Target, cytochrome c-552 from Pseudomonadota: MNNRKHFRHVVASALVLLTTTPNIWAAEVSGADLFTNTCAACHGDAGVGIPGLAPPLQNAELWQRLGSKGNEYIAGVMTAGLSGTITVDGIKYQAMVMPPQSMVESEELVKIAEYVLTTLNGSDALPDVVLIDKLKATPLSHKELRAIREQK

Starting design, a 68-residue minibinder: SLEEEIRRIRNAIRQLERNYRFMRARYRRVKRAGDSAENREEAEALERFLRLVKELLKVLRRRLKALS

Here is the predicted structure of the unmutated complex.
């Protein structure tokens, strides 16, 4: 008579163990999480900028003006860095330095770029892995990147 | 939470330390590359970046110690 109660507990324990095993599959890391873990120490949470250190990346005017060149610009800056004088809202910021992030995996840079361009700025001019790998191998000069930034 | 704040500070320290090491190596290359106007301008920019990041690391390390 006691076998039915013991059998039910054994079956329930086995089902609990089976249901807990699939949890070892980690969710794919989002572009927002990658940005926070890679960029936000300088650019601030959600790319709001840190005065004196790095400009905001919430800059819809910039990305709208760049249009289809936005993918080359962000990929170029992430792979080569940026230095020199840039203009933000008609104000010149002299002697800027941004380190390259070329040590970051190219697929992760794609997700970061998607976060910055699409989520923060509403742009769909996204770089792909092929463009990022090309620009890691043959980085654009900072002068070329500043020229792209200033076009239109 | 306190634990989340500590994790965020440690993460920021790791990012800044990585970028500091990379840009210090670049600074040394620029200093060795010769005395051109372009190299002087980049070296000055790199010195300012390295100084600013070093100060920020000091602040973050103090905050981490205070929370731990």
């Amino acid at each position: 008579m006691n076998n039915r109660k013991h059998f039910r507990h054994v079956v329930a324990s086995a089902l609990v163990l089976l249901t807990t095993t699939p949890n070892i599959w980690a969710a794919e890391v989002s572009g927002a999480d990658l940005f926070t873990n890679t960029c936000a120490a300088c650019h601030g949470d959600a790319g709001v900028g840190i005065p004196g250190l790095a400009p905001p990346l919430q800059n819809a005017e910039l990305w709208q003006r760049l249009g289809s060149k936005g993918n080359e610009y962000i990929a170029g800056v992430m792979t080569a860095g940026l230095s020199g004088t840039i203009t933000v809202d008609g104000i010149k910021y002299q002697a800027m330095v941004m380190p390259p992030q070329s040590m970051v995996e190219s697929e992760e840079l794609v997700k970061i770029a998607e976060y910055v361009l699409t989520t923060l700025n509403g742009s769909d001019a996204l770089p792909d892995v092929v463009l990022i790998d090309k620009l890691k191998a043959t980085p654009l000069s900072h002068k070329e990147l500043r020229a792209i930034r200033e076009q239109k | 939470s306190l634990e989340e704040e500590i994790r965020r500070i440690r993460n920021a320290i790791r990012q800044l330390e990585r970028n500091y090491r990379f840009m210090r190596a670049r600074y040394r290359r620029v200093k060795r590359a010769g005395d051109s106007a372009e190299n002087r301008e980049e070296a000055e920019a790199l010195e300012r970046f390295l100084r600013l990041v070093k100060e920020l690391l000091k602040v973050l390390r103090r905050r981490l110690k205070a929370l731990s």

The site comprised a helical stretch of the target around Thr36–Ala41 and neighbouring loops, including Leu53 and the largely nonpolar segment Ala95–Met103. In the starting design, binder helix 1 formed hydrogen bonds with the helical stretch and Gln101 and lay against Val97, Pro99 and Pro100. Binder helix 2 met target Ala95, Val97, Pro99 and Leu53.

All structures and binding effects described here were computed, not measured. Each trial mutated the baseline, meaning the best binder design up to that point.

## Trial 1: Arg48→Gln

Binder Arg48, on helix 2, hydrogen-bonded to the backbone of target Ala95. Arg48→Gln registered as essentially no change in predicted binding, and the baseline was kept. Glutamine only grazed Ala95, suggesting that the arginine's hydrogen bond contributed little net benefit.

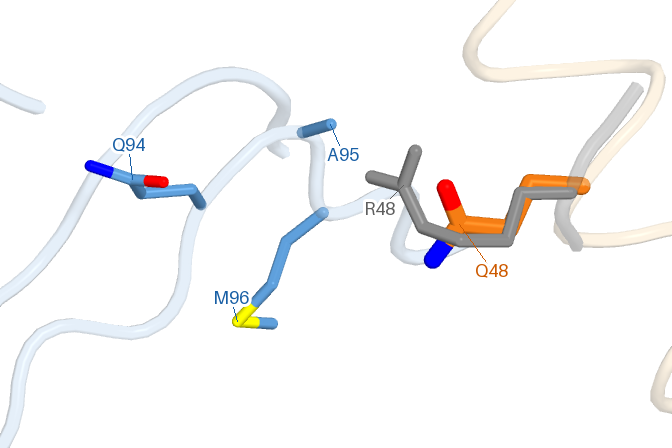
Binder Arg48→Gln, with the old side chain in gray, the new one in orange, and target Gln94, Ala95 and Met96 in blue. In every panel, a dashed line is a polar contact in that particular model; some don't hold up in repeat predictions, and the text doesn't count them.

## Trial 2: Phe22→His

Binder Phe22, on helix 1, rested against target Pro100 and Met103. Phe22→His left the design an equally good binder in prediction and was not adopted. Histidine retained only the Met103 contact, so a large hydrophobic ring appeared dispensable here.

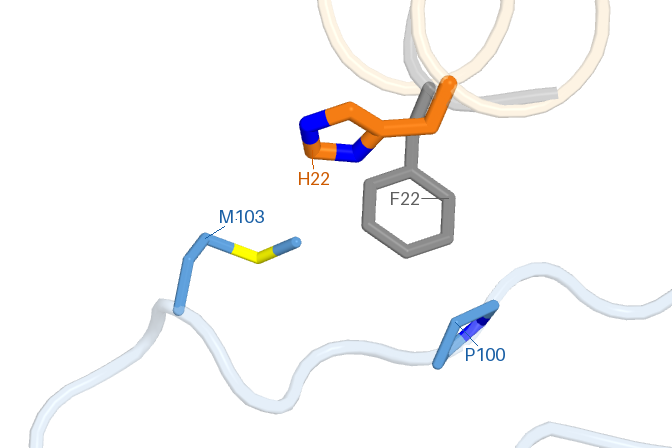
Binder Phe22→His with target Pro100 and Met103.

## Trial 3: Asn19→Tyr and Leu46→Phe

Binder Asn19, on helix 1, contacted target Pro99 and hydrogen-bonded to Gln101, while binder Leu46, on helix 2, lay against target Val97. Predicted affinity following both mutations turned out much lower, and they were discarded. The complex could not be modelled reliably, leaving the new contacts unknown. Aromatic rings may have overcrowded the interface, but neither mutation could be blamed individually.

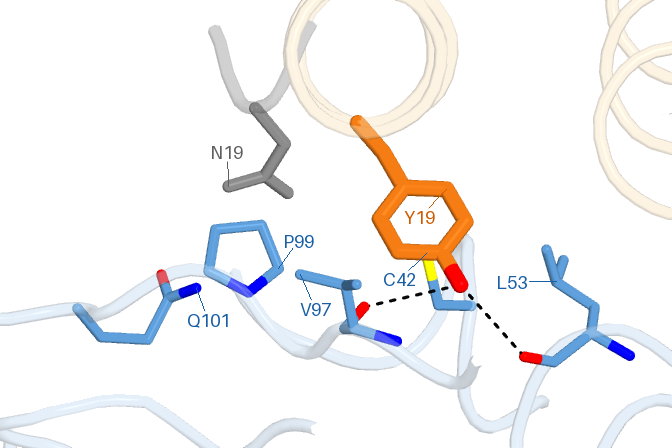
Binder Asn19→Tyr with target Cys42, Leu53, Val97, Pro99 and Gln101.

## Trial 4: Gln15→Leu

Binder Gln15, on helix 1, hydrogen-bonded to the target backbone at Thr36, Asn37, Cys39 and Ala41 and nestled against Asn37, Thr38 and Ala41. The Gln15→Leu variant, set against the baseline, was a weaker predicted binder and was dropped. Leucine touched only Thr38. Its side chain cannot form hydrogen bonds, which probably left the target's backbone groups without a partner.

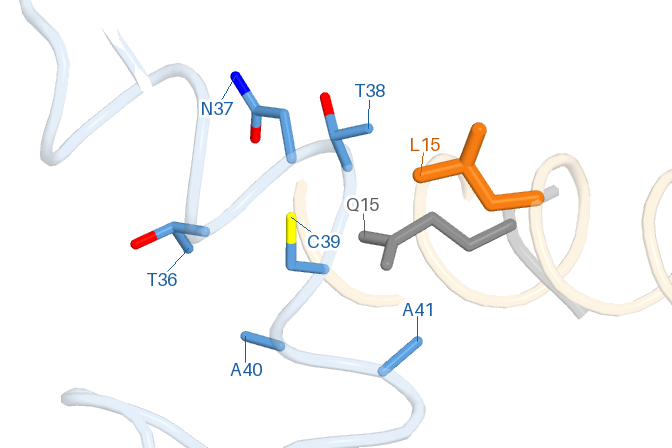
Binder Gln15→Leu with target Thr36 through Ala41.

## Trial 5: Phe49→Tyr

Binder Phe49, on helix 2, sat against target Val97 and Pro99. Phe49→Tyr produced a large regression in computed binding and was rejected. Tyrosine touched the same residues, so the contacts did not explain the loss. One possibility was the cost of burying its hydroxyl against a nonpolar surface.

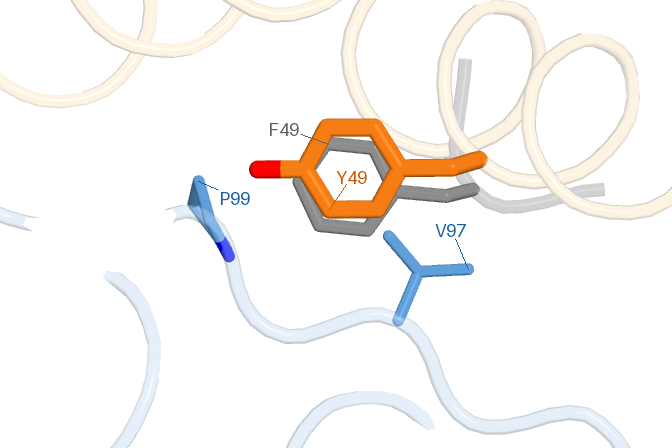
Binder Phe49→Tyr with target Val97 and Pro99.

## Trial 6: Ala45→Gly

Binder Ala45, on helix 2, contacted target Ala95. Ala45→Gly made the design a much stronger predicted binder, and this variant became the baseline. Glycine only brushed target Ala95 and Val97, but contacts appeared elsewhere: binder Met23 reached target Met98, and binder Glu41 met target Gly84 and hydrogen-bonded to Thr85. Removing the methyl group may have let the helices settle closer to the target, outweighing glycine's usual cost to helix stability.

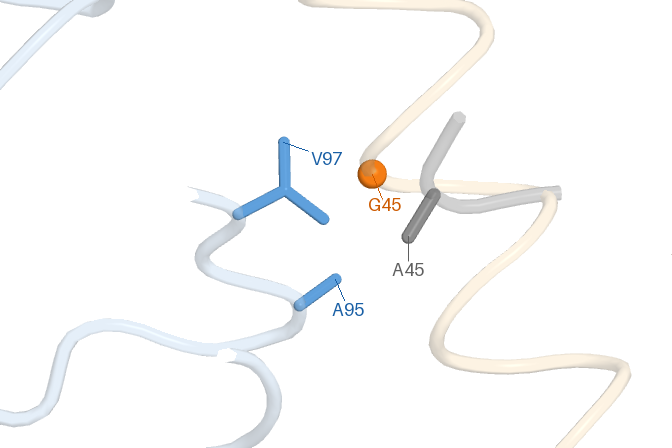
Binder Ala45→Gly with target Ala95 and Val97.

## Trial 7: Phe22→Ile and Leu52→Ile

In the new baseline, binder Phe22 lay against target Pro100, and binder Leu52, on helix 2, against target Gly52 and Leu53. Modelled affinity following the two mutations was higher, and both joined Gly45 in the baseline. Ile22 kept the Pro100 contact, Ile52 only skimmed its target neighbours, and binder Gln15 gained a hydrogen bond to the backbone of target Ala40. A small shift in seating may have helped, although the mutations' separate contributions were unresolved.

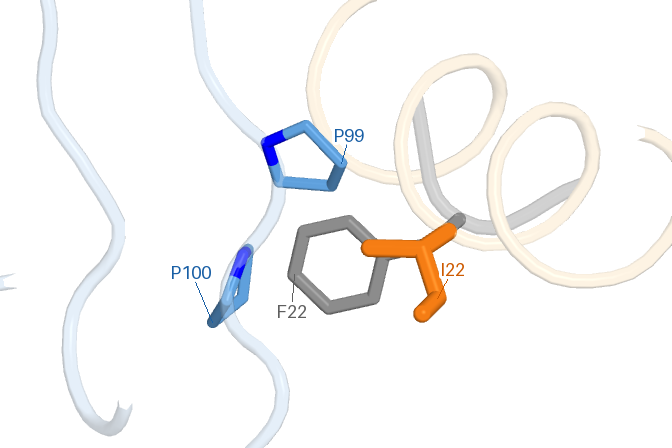
Binder Phe22→Ile with target Pro99 and Pro100.

## Trial 8: Ile52→Thr

Binder Ile52 made only marginal contact with target Gly52 and Leu53. The Ile52→Thr variant was predicted to bind about as well as the baseline and was not retained. Threonine made similarly light contact, consistent with a peripheral position that tolerated a smaller, more polar side chain.

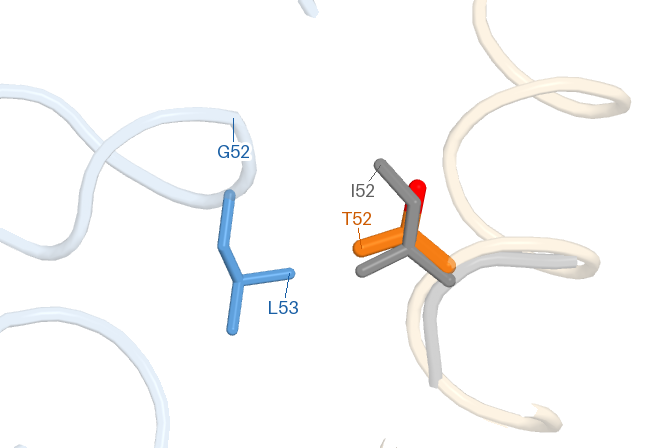
Binder Ile52→Thr with target Gly52 and Leu53.

## Trial 9: Ala12→Leu and Ser68→Thr

Binder Ala12, on helix 1, scarcely reached target Ala41, and the binder's terminal Ser68 had no persistent target contact. The pair brought no appreciable change in predicted binding, so the baseline stood. Leu12 settled against Ala41, Thr68 remained unengaged, and binder Arg14 gained a hydrogen bond to the backbone of target Asn37. These added contacts apparently offered little net gain.

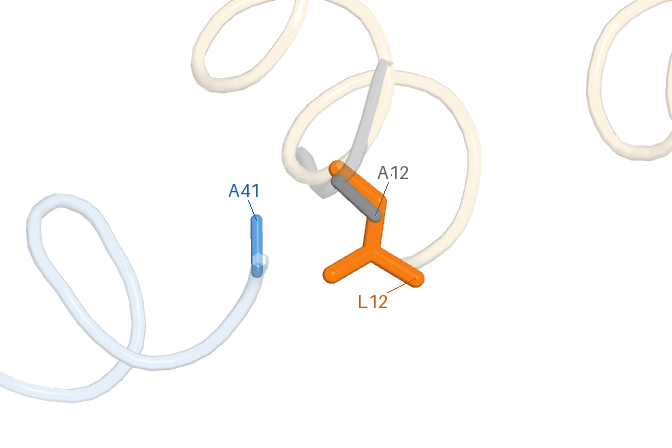
Binder Ala12→Leu with target Ala41.

## Trial 10: Leu16→Trp

Binder Leu16, on helix 1, rested on target Ala41. Leu16→Trp left the design a much weaker predicted binder and was discarded. Tryptophan touched target Cys42 and Leu53 as well as Ala41. However, binder Gln15 lost its hydrogen bonds to the target backbone at Cys39 and Ala40, as did binder Arg48 at Gln94. The bulky ring probably displaced the binder enough to disrupt these pairings.

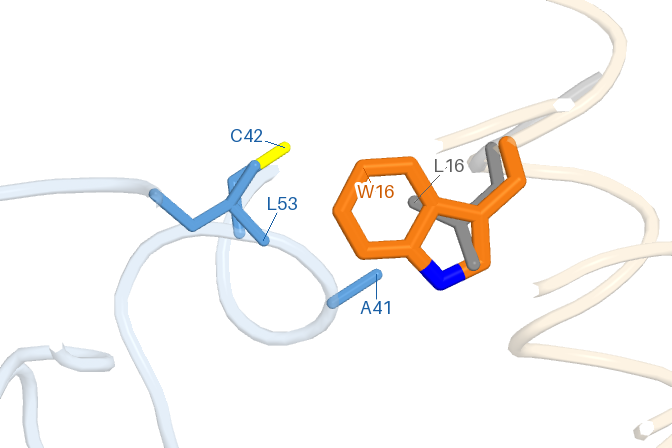
Binder Leu16→Trp with target Ala41, Cys42 and Leu53.

## Trial 11: Asn11→Ser

Binder Asn11, on helix 1, hydrogen-bonded to target Asn37. Computed affinity following Asn11→Ser proved essentially unchanged, and asparagine was kept. Serine also bonded to Asn37, suggesting that either small polar side chain could fill this role.

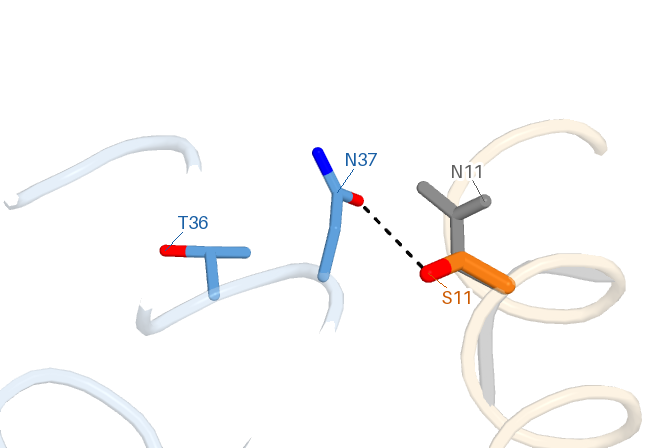
Binder Asn11→Ser with target Thr36 and Asn37.

## Trial 12: Arg18→Tyr

Binder Arg18, on helix 1, hydrogen-bonded to target Gln101 and the backbone of target Thr38. Compared with the baseline, the Arg18→Tyr variant was a weaker predicted binder and was set aside. Tyrosine made neither bond and lay against target Met103. Binder Gln15 also lost its bond to target Ala40, while binder Ile52 engaged target Gly52 and Leu53 more fully. The extra packing seemingly could not replace arginine's polar bridge between the target's helix and loop.

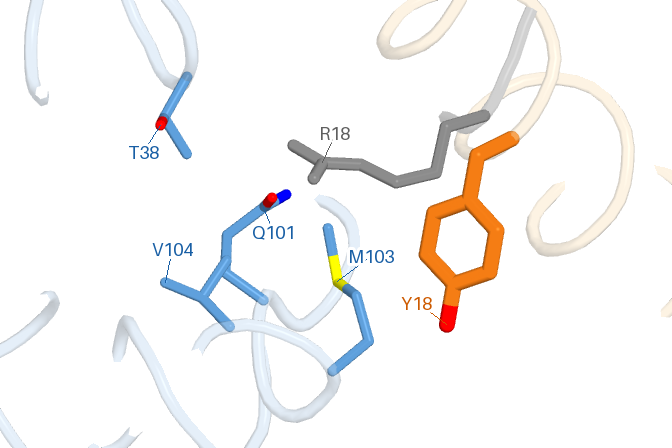
Binder Arg18→Tyr with target Thr38, Gln101, Met103 and Val104.

## Trial 13: Ala12→Leu

Binder Ala12, which lightly touched target Ala41, was this time mutated alone. Ala12→Leu amounted to no real change in predicted binding and was not carried forward. As in trial 9, leucine lay against Ala41 and binder Arg14 bonded to the backbone of target Asn37. The agreement suggested that Ser68→Thr had not been masking a benefit.

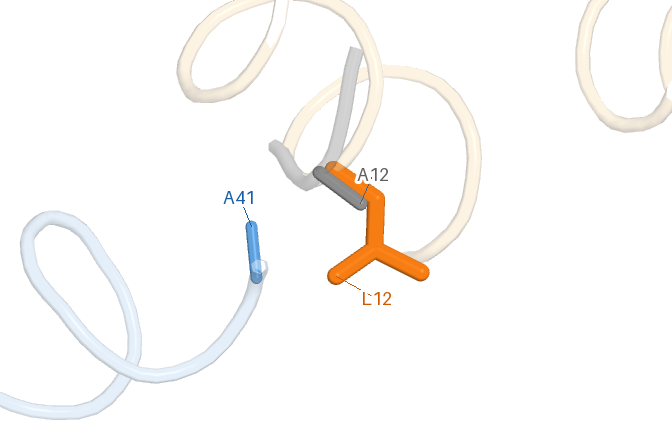
Binder Ala12→Leu beside target Ala41.

## Trial 14: Gln15→His and Leu46→Thr

Binder Gln15 bonded to the target backbone at Thr36, Asn37 and Cys39–Ala41, and binder Leu46 contacted target Val97. Together the mutations left a weaker predicted binder, and neither was kept. Histidine touched Thr38 and bonded only to the Asn37 backbone, while threonine hardly reached Val97. Binder Asn11 lost its bond to target Asn37 and binder Met23 its contact with target Met98, though binder Ile52 gained packing against target Gly52 and Leu53. The diminished hydrogen bonding echoed trial 4, but poorer coverage of Val97 could also have contributed.

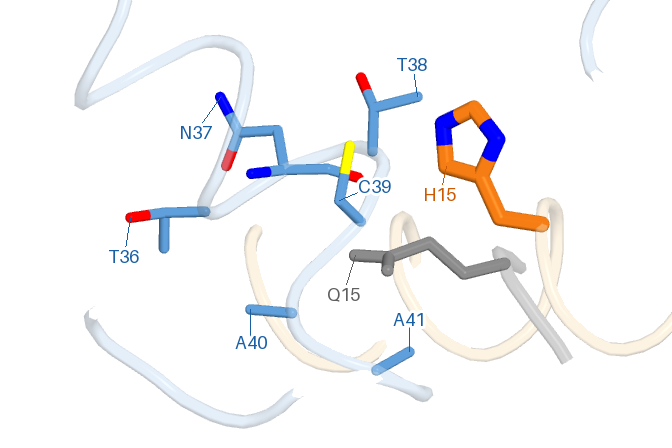
Binder Gln15→His with target Thr36 through Ala41.

## Trial 15: Lys65→Arg

Binder Lys65, near the end of helix 2, had no lasting contact with the target. Predicted affinity after Lys65→Arg turned out about the same, and the baseline was retained. Arginine likewise stayed clear of the target, so this charge-preserving exchange probably had little to act on.

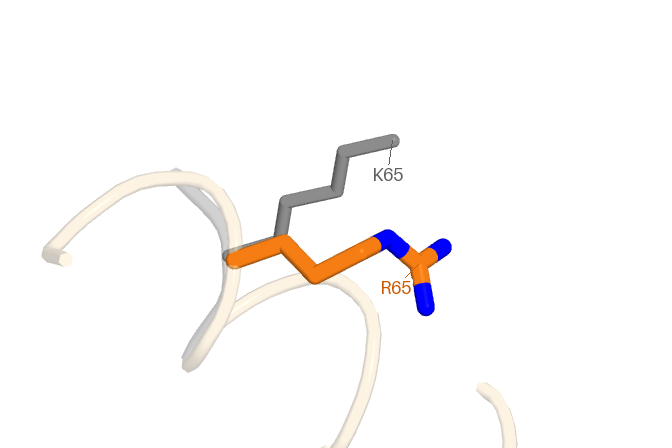
Binder Lys65→Arg, with no target residue near enough to be drawn.

## Trial 16: Ala12→Gly and Glu42→Met

Binder Ala12 grazed target Ala41, and binder Glu42, on helix 2, lay against target Ser83. The double variant was predicted to bind more weakly than the baseline and was rejected. Both new residues preserved those contacts. Elsewhere, binder Gln15 lost its bond to target Ala40, and binder Ile52 gained packing against target Gly52 and Leu53. A more flexible helix 1 or the loss of glutamate's charge might have been responsible, but the two could not be separated.

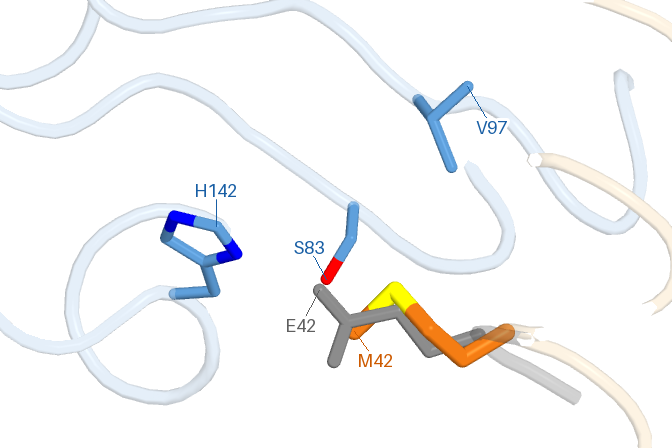
Binder Glu42→Met with target Ser83, Val97 and His142.

## Trial 17: Glu44→Arg and Ile52→Thr

On helix 2, binder Glu44 only brushed target Ala95, as binder Ile52 did target Gly52 and Leu53. The pair registered as essentially no change in computed binding and was not adopted. Arg44 had no consistent target contact, Thr52 remained marginal, and binder Arg14 gained a bond to the backbone of target Asn37. Both mutated positions appeared peripheral enough to tolerate altered charge or polarity.

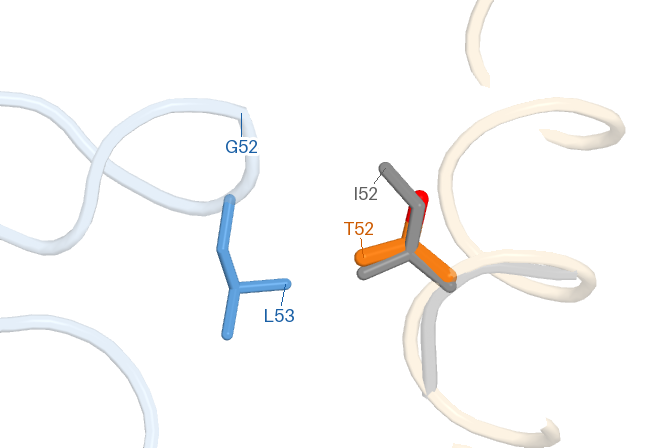
Binder Ile52→Thr beside target Gly52 and Leu53.

## Final design and interface preferences

The best design was the baseline established in trial 7, carrying Phe22→Ile, Ala45→Gly and Leu52→Ile. It was predicted to bind much more strongly than the starting design, and its interface was modelled with confidence.

Final sequence: SLEEEIRRIRNAIRQLERNYRIMRARYRRVKRAGDSAENREEAEGLERFLRIVKELLKVLRRRLKALS

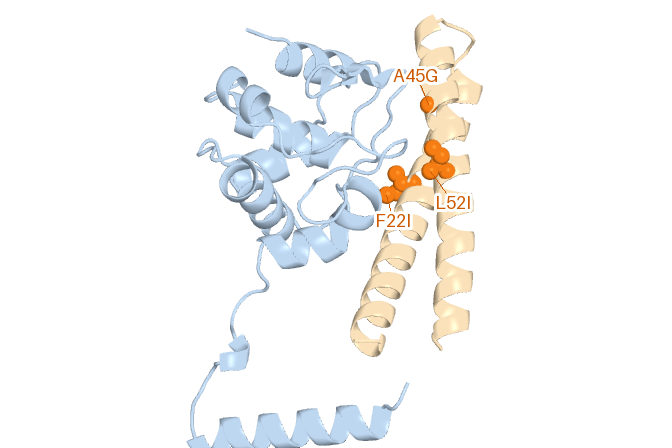
The final complex, with the target in pale blue, the binder in pale orange, and side chains that differ from the start as orange spheres.

On binder helix 1, the predictions favored polar side chains able to pair with the target's backbone: glutamine at position 15 for the Thr36–Ala41 stretch, and arginine at 18 to link target Thr38 with Gln101. Binder Asn19 also bonded to Gln101, although it was never varied alone. Position 11 accepted asparagine or serine, and leucine at 16 covered target Ala41.

Around target Val97–Pro100, the favored design presented a nonpolar surface of binder Ile22, Met23, Leu46 and Phe49, with phenylalanine strongly preferred to tyrosine at 49. The clearest single predicted gain came from glycine at 45, which was accompanied by new contacts with target Gly84, Thr85 and Met98. Isoleucines at binder positions 22 and 52 were favored as a pair, while the mutations tried at 44, 48, 65 and 68 made little difference.

The predictions argued against tryptophan at binder position 16, a hydroxyl on the ring at 49, and replacements that gave up the hydrogen bonds at 15 or 18. They also disfavored aromatic rings at both 19 and 46, and Gly12 combined with Met42. Overall, they favored a close fit that preserved hydrogen bonds to the target's helical stretch over larger side chains that merely added contacts.